# Fitting a nanobody to a MarR-type protein

How can a binder settle onto a surface where acids and bases lie side by side among exposed backbone groups? This site, on an HTH marR-type domain-containing protein from Nakamurella, poses that problem. All structures and outcomes here are computed, not measured.

Target: MGDAEDATVTAAAAALRELILAGEKYRQVASAHLGLDVGAAQAVSYLYSRGAMGQRDLGVLLGFNTSSITALVDRLERDRIARRLPHPTDRRRTVLQLTEDGRAAVDALGPWFVAAFDDIEPAAMPTVTAALSTIAENLRVQTQDMAARRPAKASGADGR

Starting nanobody: QVQLVETGGGLVQAGGSLRLSCATSGFSVSDFGMGWYRQAPGKERELVASIFILGFTKYADSVKGRFTISRDNAKNTISLEMNSLKPDDTAVYYCNIVGGEYDDGDNWGQGTQVTVSS

Predicted starting complex, target first:
């Protein structure tokens, strides 16, 4: 079925690929400004956008094992980018939160990030926001589904 | 002391609407991802909507397009607007912090009952 809707989705998918490539480059440059490697920058991005969360939850989001996430969190705390706090609704647990300095460092990059929306009509911004949020969630869910099914990949089809 | 107080539930006909509210104290909703959970009799509590500190929201498939979560940082409250309600939405609704894919808090409010009759 090669109708106009298929062509439209194909064009949108191509645009999404270009957006991802540009975003990866942006993240490399932005993380260098923060003095962080890719994993640490991603951790900071989750804390910045989602708020404080448990170390285990952050590890799951990053795909890190227990020792790797512990080492990362220790480094962020040592560098004063993040701190551990008691979990407000589960006193047996802690959360990791960006410090004022950590948040300010990311905020300082904000003008460059916001400039990505230059030339988008202000009236279109609510639609853009909704679309980007939907696409990001769909991509995250599909990526998780793909990861969960990887152990079930076909064993050697011809036995060689 | 941390408190979570849910209000706004009630009995409503299918197709109707309700607005739930969660008043929080002892922490700031501006620092955490917040969510609405529900628990029907004999079922596990499930997350149905979440809102993160920069405004990103997530919804369970069963409520997408019908429910809207919002946050008021100044009042330290979280709200859930529920439209086009179905009998399957009947549950006790709770609010709490969402930091990952699964809730793990030990401090819950009493919740607010939503009952949808056909």
């Amino acid at each position: 079925m090669g109708d106009a809707e298929d062509a439209t989705v194909t064009a949108a998918a191509a645009a999404l690929r270009e957006l991802i490539l540009a975003g990866e480059k942006y993240r490399q440059v932005a993380s260098a400004h923060l003095g962080l490697d890719v994993g640490a920058a991603q951790a900071v991005s989750y804390l910045y956008s989602r708020g404080a969360m448990g170390q285990r939850d952050l590890g799951v989001l990053l795909g890190f094992n227990t020792s790797s996430i512990t080492a990362l969190v220790d480094r962020l705390e040592r560098d004063r980018i993040a701190r551990r706090l008691p979990h407000p609704t589960d006193r047996r647990r802690t959360v990791l939160q960006l410090t004022e300095d950590g948040r300010a460092a990311v905020d300082a990059l904000g003008p460059w990030f916001v400039a990505a929306f230059d030339d988008i009509e202000p009236a279109a911004m609510p639609t853009v926001t909704a679309a980007l949020s939907t696409i990001a969630e769909n991509l995250r869910v599909q990526t998780q589904d793909m990861a969960a099914r990887r152990p079930a990949k076909a064993s050697g089809a011809d036995g060689r | 002391q941390v408190q979570l107080v849910e209000t706004g539930g009630g009995l409503v006909q299918a197709g109707g609407s309700l607005r739930l509210s969660c008043a929080t104290s002892g922490f700031s909703v501006s620092d955490f991802g917040m969510g609405w959970y529900r628990q029907a009799p004999g079922k596990e509590r499930e997350l149905v909507a979440s809102i993160f500190i920069l405004g990103f929201t997530k919804y369970a498939d069963s409520v997408k397009g019908r429910f809207t979560i919002s946050r008021d940082n100044a009042k330290n409250t979280i709200s859930l607007e529920m439209n086009s309600l179905k009998p399957d939405d009947t549950a006790v609704y709770y609010c709490n912090i969402v930091g990952g894919e699964y809730d793990d808090g030990d401090n819950w409010g009493q919740g607010t009952q939503v009952t949808v009759s056909s």

Numbering is sequential along each chain, with no antibody scheme. Each variant edits the nanobody and is compared with the template, the best design so far.

## F56W

CDR2's F56 grazes target S133 and E137. What does a larger ring do?

Prediction: Binding is far weaker, with no reliable pose. Tryptophan may not fit, though the contacts leave the cause open.

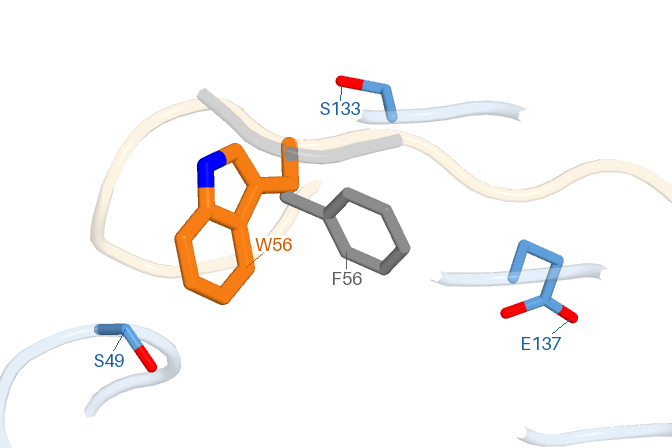
F56W overlaid on the template's pose near target S49, S133 and E137, with the old side chain gray, the new orange and target residues blue. Throughout, dashed lines are the polar contacts of just the one model drawn; the text goes by what most predictions agree on, which may be fewer bonds.

## I53W and G105T

CDR2's I53 rests on target R50 and G51, while CDR3's G105 brushes target T89 and D90. What if both grow?

Prediction: The variant ranks far lower and has no trustworthy pose. Either edit could be responsible.

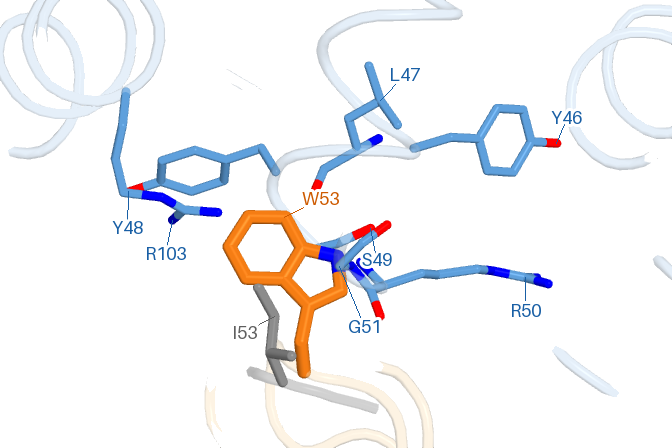
I53W overlaid on the template's pose near target Y48, R50 and G51.

## G105Y

How does tyrosine alone fare at G105, on the fringe of target T89 and D90?

Prediction: It improves binding, and G105Y enters the template. The ring packs against target H87, D90 and R93, and binder D104 gains a backbone hydrogen bond to target R92. Tyrosine probably covers loop surface that glycine leaves bare.

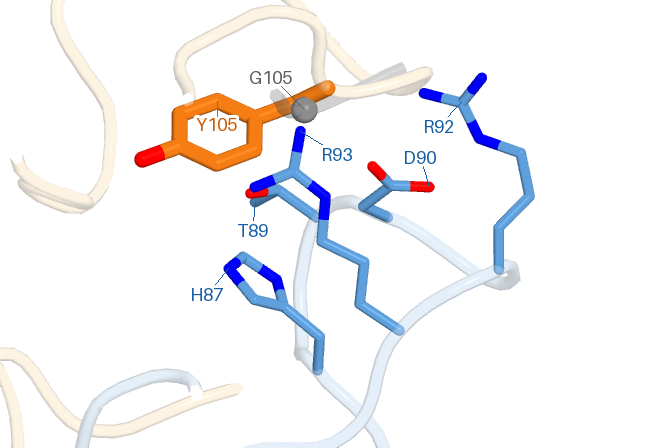
G105Y with target H87, D90 and R93.

## D106N

CDR3's D106 hydrogen-bonds to the backbones of target T89 and R91 but presses against the like-charged D90. Does neutralizing it matter?

Prediction: The ranking barely moves, and the template stays. Asparagine keeps the T89 bond and hydrogen-bonds to D90 but loses the R91 bond, so the changes may cancel.

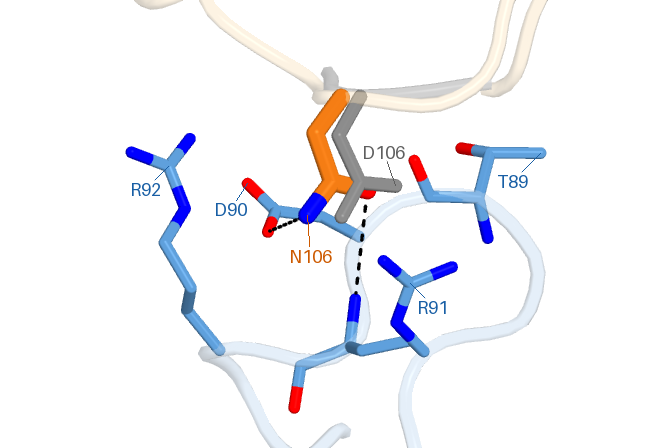
D106N with target T89, D90 and R91.

## D106L

What if the same aspartate, amid target T89, D90 and R91, becomes leucine?

Prediction: A large loss follows, and the pose is uncertain. Since asparagine is tolerated, the position seems to need polarity more than charge.

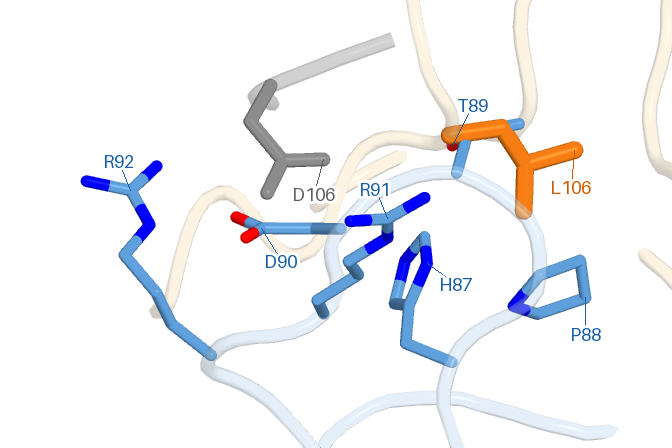
D106L overlaid on the template's pose near target T89, D90 and R91.

## I53G

What happens when I53 gives up the side chain that lies against target R50 and G51?

Prediction: Binding is badly impaired, with no dependable pose. Glycine likely sacrifices packing and may loosen CDR2.

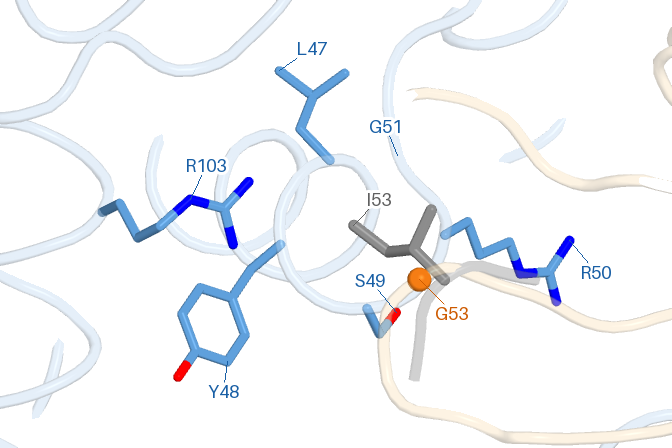
I53G with target S49, R50 and G51.

## G33L and Y102R

CDR1's G33 shares a backbone hydrogen bond with target R50. CDR3's Y102 packs on target R56 and has a backbone bond to R93. How do leucine and arginine compare?

Prediction: Together they rank much lower, without a credible pose. Leucine may crowd the backbone pairing, or arginine may repel the target's arginines.

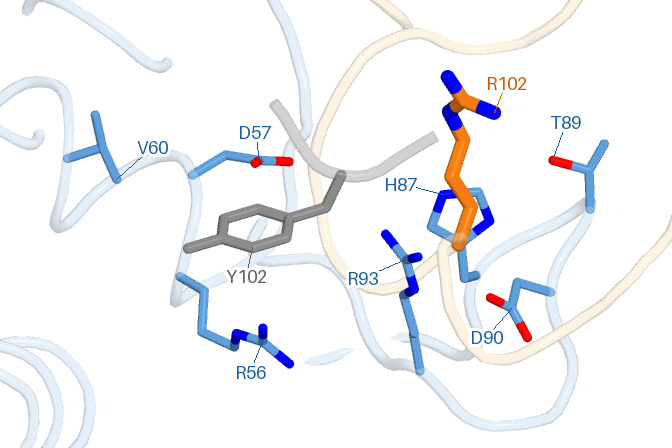
Y102R overlaid on the template's pose near target R56, D57 and R93.

## I97A and Y102R

CDR3's I97 sits on target H87 and P88. What if it shrinks while Y102, beside target R56 and R93, becomes arginine?

Prediction: The variant binds far more weakly. Alanine only skims the target's loop, and R102 loses tyrosine's contacts while facing the like-charged R93. Both edits plausibly contribute.

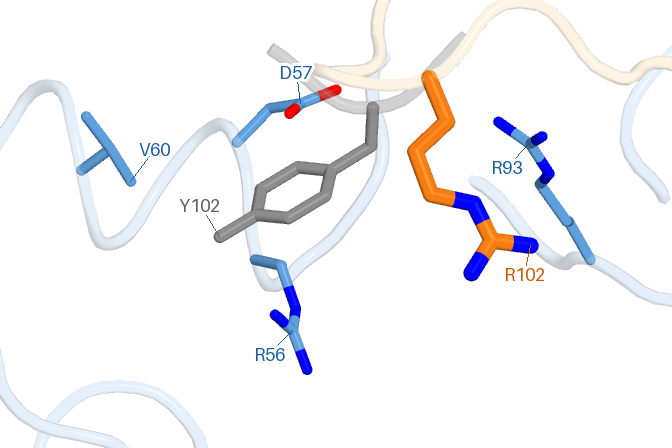
Y102R with target R56, D57, V60 and R93.

## I97L and G99K

I97 packs against target H87 and P88, and nearby G99 just reaches target D57. What do leucine and lysine bring?

Prediction: The loss is large, and no pose is convincing. Altered branching or a crowded CDR3 could be the cause, but neither is established.

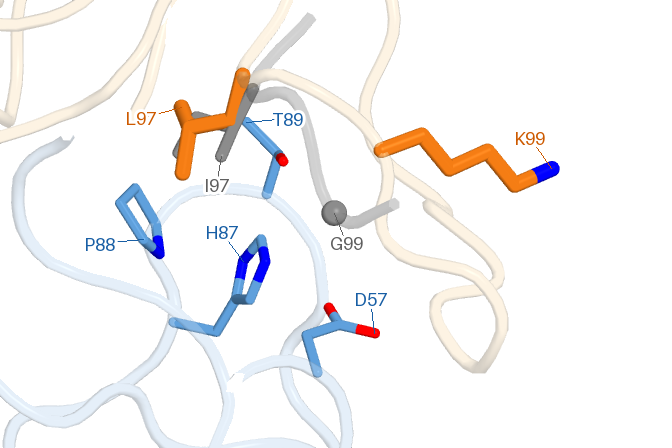
I97L and G99K with target D57, H87 and P88.

## L54G and D104G

CDR2's L54 packs on target Y48 and S49. CDR3's D104 forms a salt bridge with target R93, close to the acidic D90. What if both become glycine?

Prediction: Binding is much weaker. Backbone bonds to target S49 and R92 survive, but the packing and salt bridge vanish, suggesting that backbone bonds alone are insufficient.

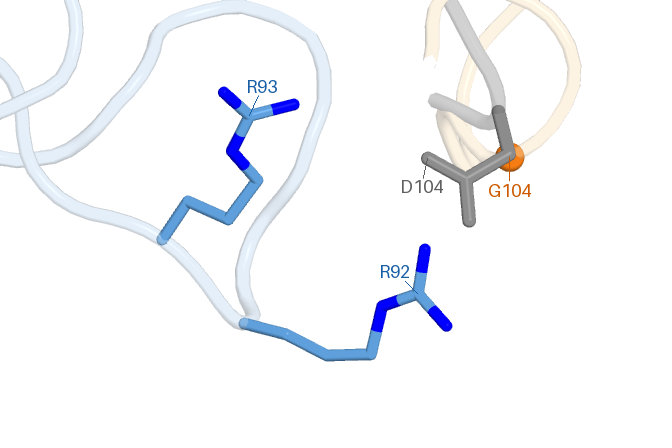
D104G with target R92 and R93.

## F32Q and Y105F

CDR1's F32 nestles against target A52, P88 and V95, and Y105 covers target H87, D90 and R93. What follows from replacing one ring and removing the other's hydroxyl?

Prediction: The pair ranks far lower, with its placement in doubt. Glutamine seems ill suited to that nonpolar patch, but the hydroxyl may also matter.

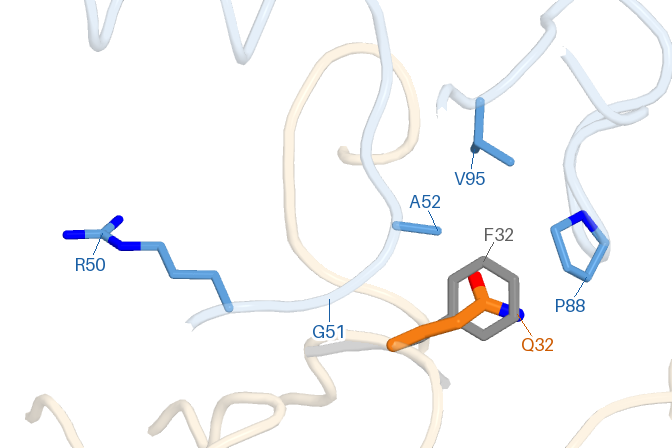
F32Q overlaid on the template's pose near target A52, P88 and V95.

## I53T and K58R

I53 lies on target R50 and G51. CDR2's K58 forms a salt bridge with target E137, near the positive R50 and R140. How do threonine and arginine fare?

Prediction: Binding is about the same, so the template stands. T53 keeps the packing and hydrogen-bonds to the target backbone at Y48, S49 and G51. R58 packs on E137 and R140 but lacks the salt bridge and still faces positive charge, perhaps offsetting those bonds.

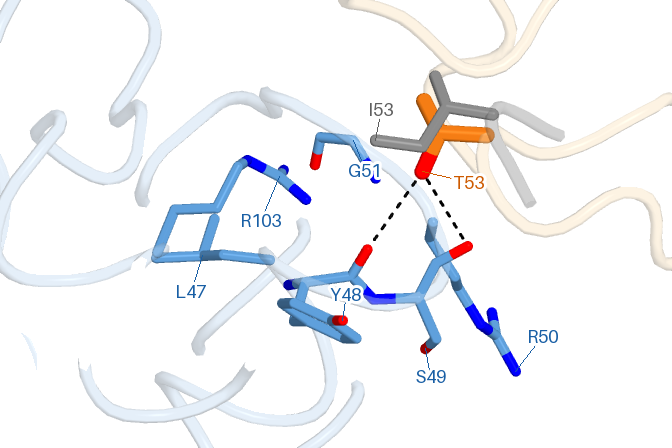
I53T with target Y48, S49, R50 and G51.

## I53G and D104W

I53 contacts target R50 and G51, while D104 pairs with target R93. What comes of shrinking the first and enlarging the second?

Prediction: Another steep loss results, with no secure pose. I53G does this alone, so little can be learned about tryptophan.

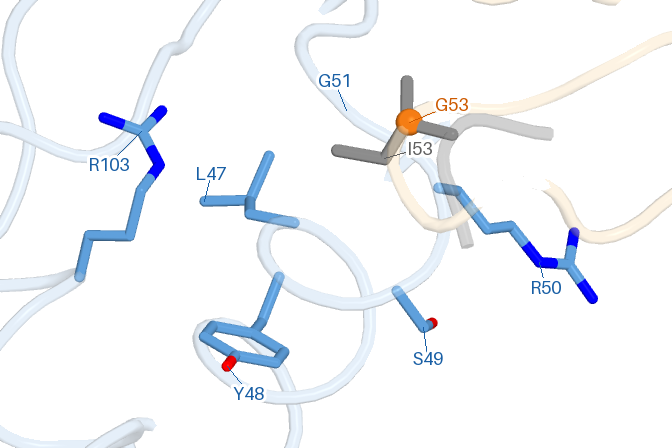
I53G with target L47, R50 and G51.

## Y105W and D106P

Y105 lies across target H87, D90 and R93, and D106 bonds to the backbones of T89 and R91. How do tryptophan and proline behave here?

Prediction: They impair binding severely and leave the pose unresolved. Proline lacks a backbone NH and may disrupt the pairing with T89, though tryptophan's bulk could contribute.

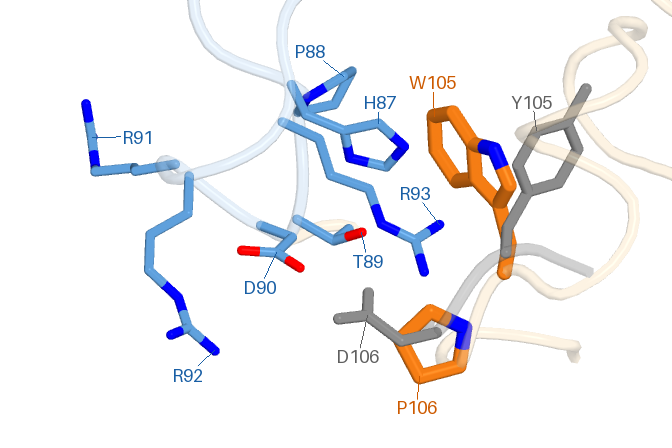
Y105W and D106P with target H87, T89, D90 and R93.

## F52E and I53R

CDR2's F52 packs on target R50, and I53 on R50 and G51. What if they take opposite charges?

Prediction: The variant binds more tightly and becomes the template. E52 adds a salt bridge with target R50. R53 keeps the packing and hydrogen-bonds to the target backbone at Y48, S49 and R50, despite the like-charged R103 nearby. Binder D31 also gains a hydrogen bond to target Q97. These polar contacts probably underlie the gain, which belongs to the pair.

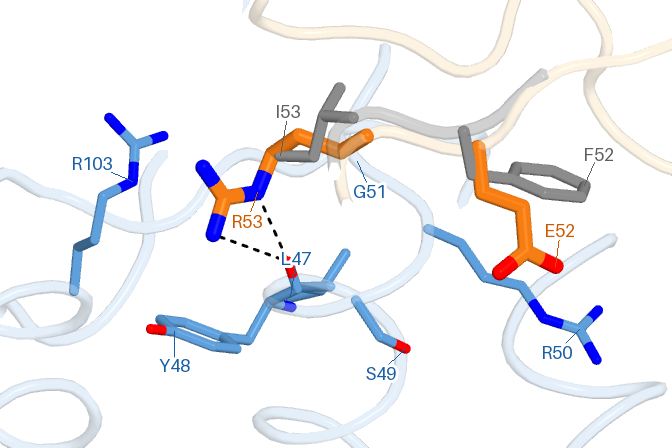
F52E and I53R with target Y48, S49, R50 and R103.

## K58S and E101Y

K58 now only brushes target E137, and CDR3's E101 scarcely meets target D57. What does removing both charges do?

Prediction: The variant ranks higher, and both edits are kept. S58 hydrogen-bonds to target E137, while Y101 packs on target D57 and V60 and makes a backbone bond to D57. Binder E52 gains a salt bridge with target R140, F56 packs on target A136, and Y102 adds a backbone bond to D57. Removing like charges near R140 and D57 may help, but neither edit is tested alone.

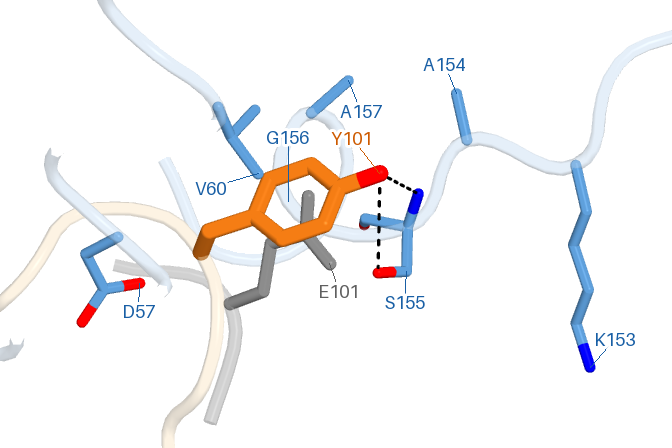
E101Y with target D57 and V60.

## What this target wants

The best design carries F52E, I53R, K58S, E101Y and G105Y. It is predicted to bind far more tightly than the start, with a confidently modelled interface.

Final nanobody: QVQLVETGGGLVQAGGSLRLSCATSGFSVSDFGMGWYRQAPGKERELVASIERLGFTSYADSVKGRFTISRDNAKNTISLEMNSLKPDDTAVYYCNIVGGYYDDYDNWGQGTQVTVSS

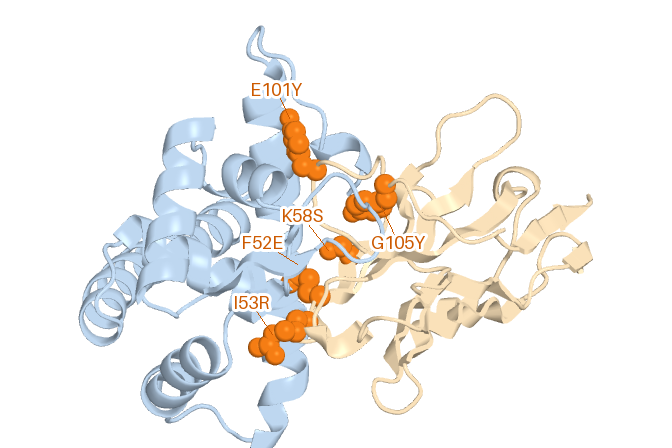
The final complex, with the target pale blue, the binder pale orange and changed side chains as orange spheres.

Around target Y48 to G51, the predictions favor an acid at binder position 52 facing R50, together with a side chain at 53 that packs and hydrogen-bonds to backbone. They favor phenylalanine over tryptophan at 56, and a small polar residue at 58 paired with tyrosine at 101, which covers target D57 and V60.

Along the target's H87 to R93 loop, they favor tyrosine at 105, the only edit with a predicted gain in isolation, and polar aspartate or asparagine at 106. Binder F32, L54, I97 and Y102 supply packing, G33 a backbone bond and D104 a salt bridge. These seem worth keeping, although each is changed only alongside another edit.

The predictions argue against glycine at 53 and leucine at 106 and, less certainly, against arginine at 102 and proline at 106.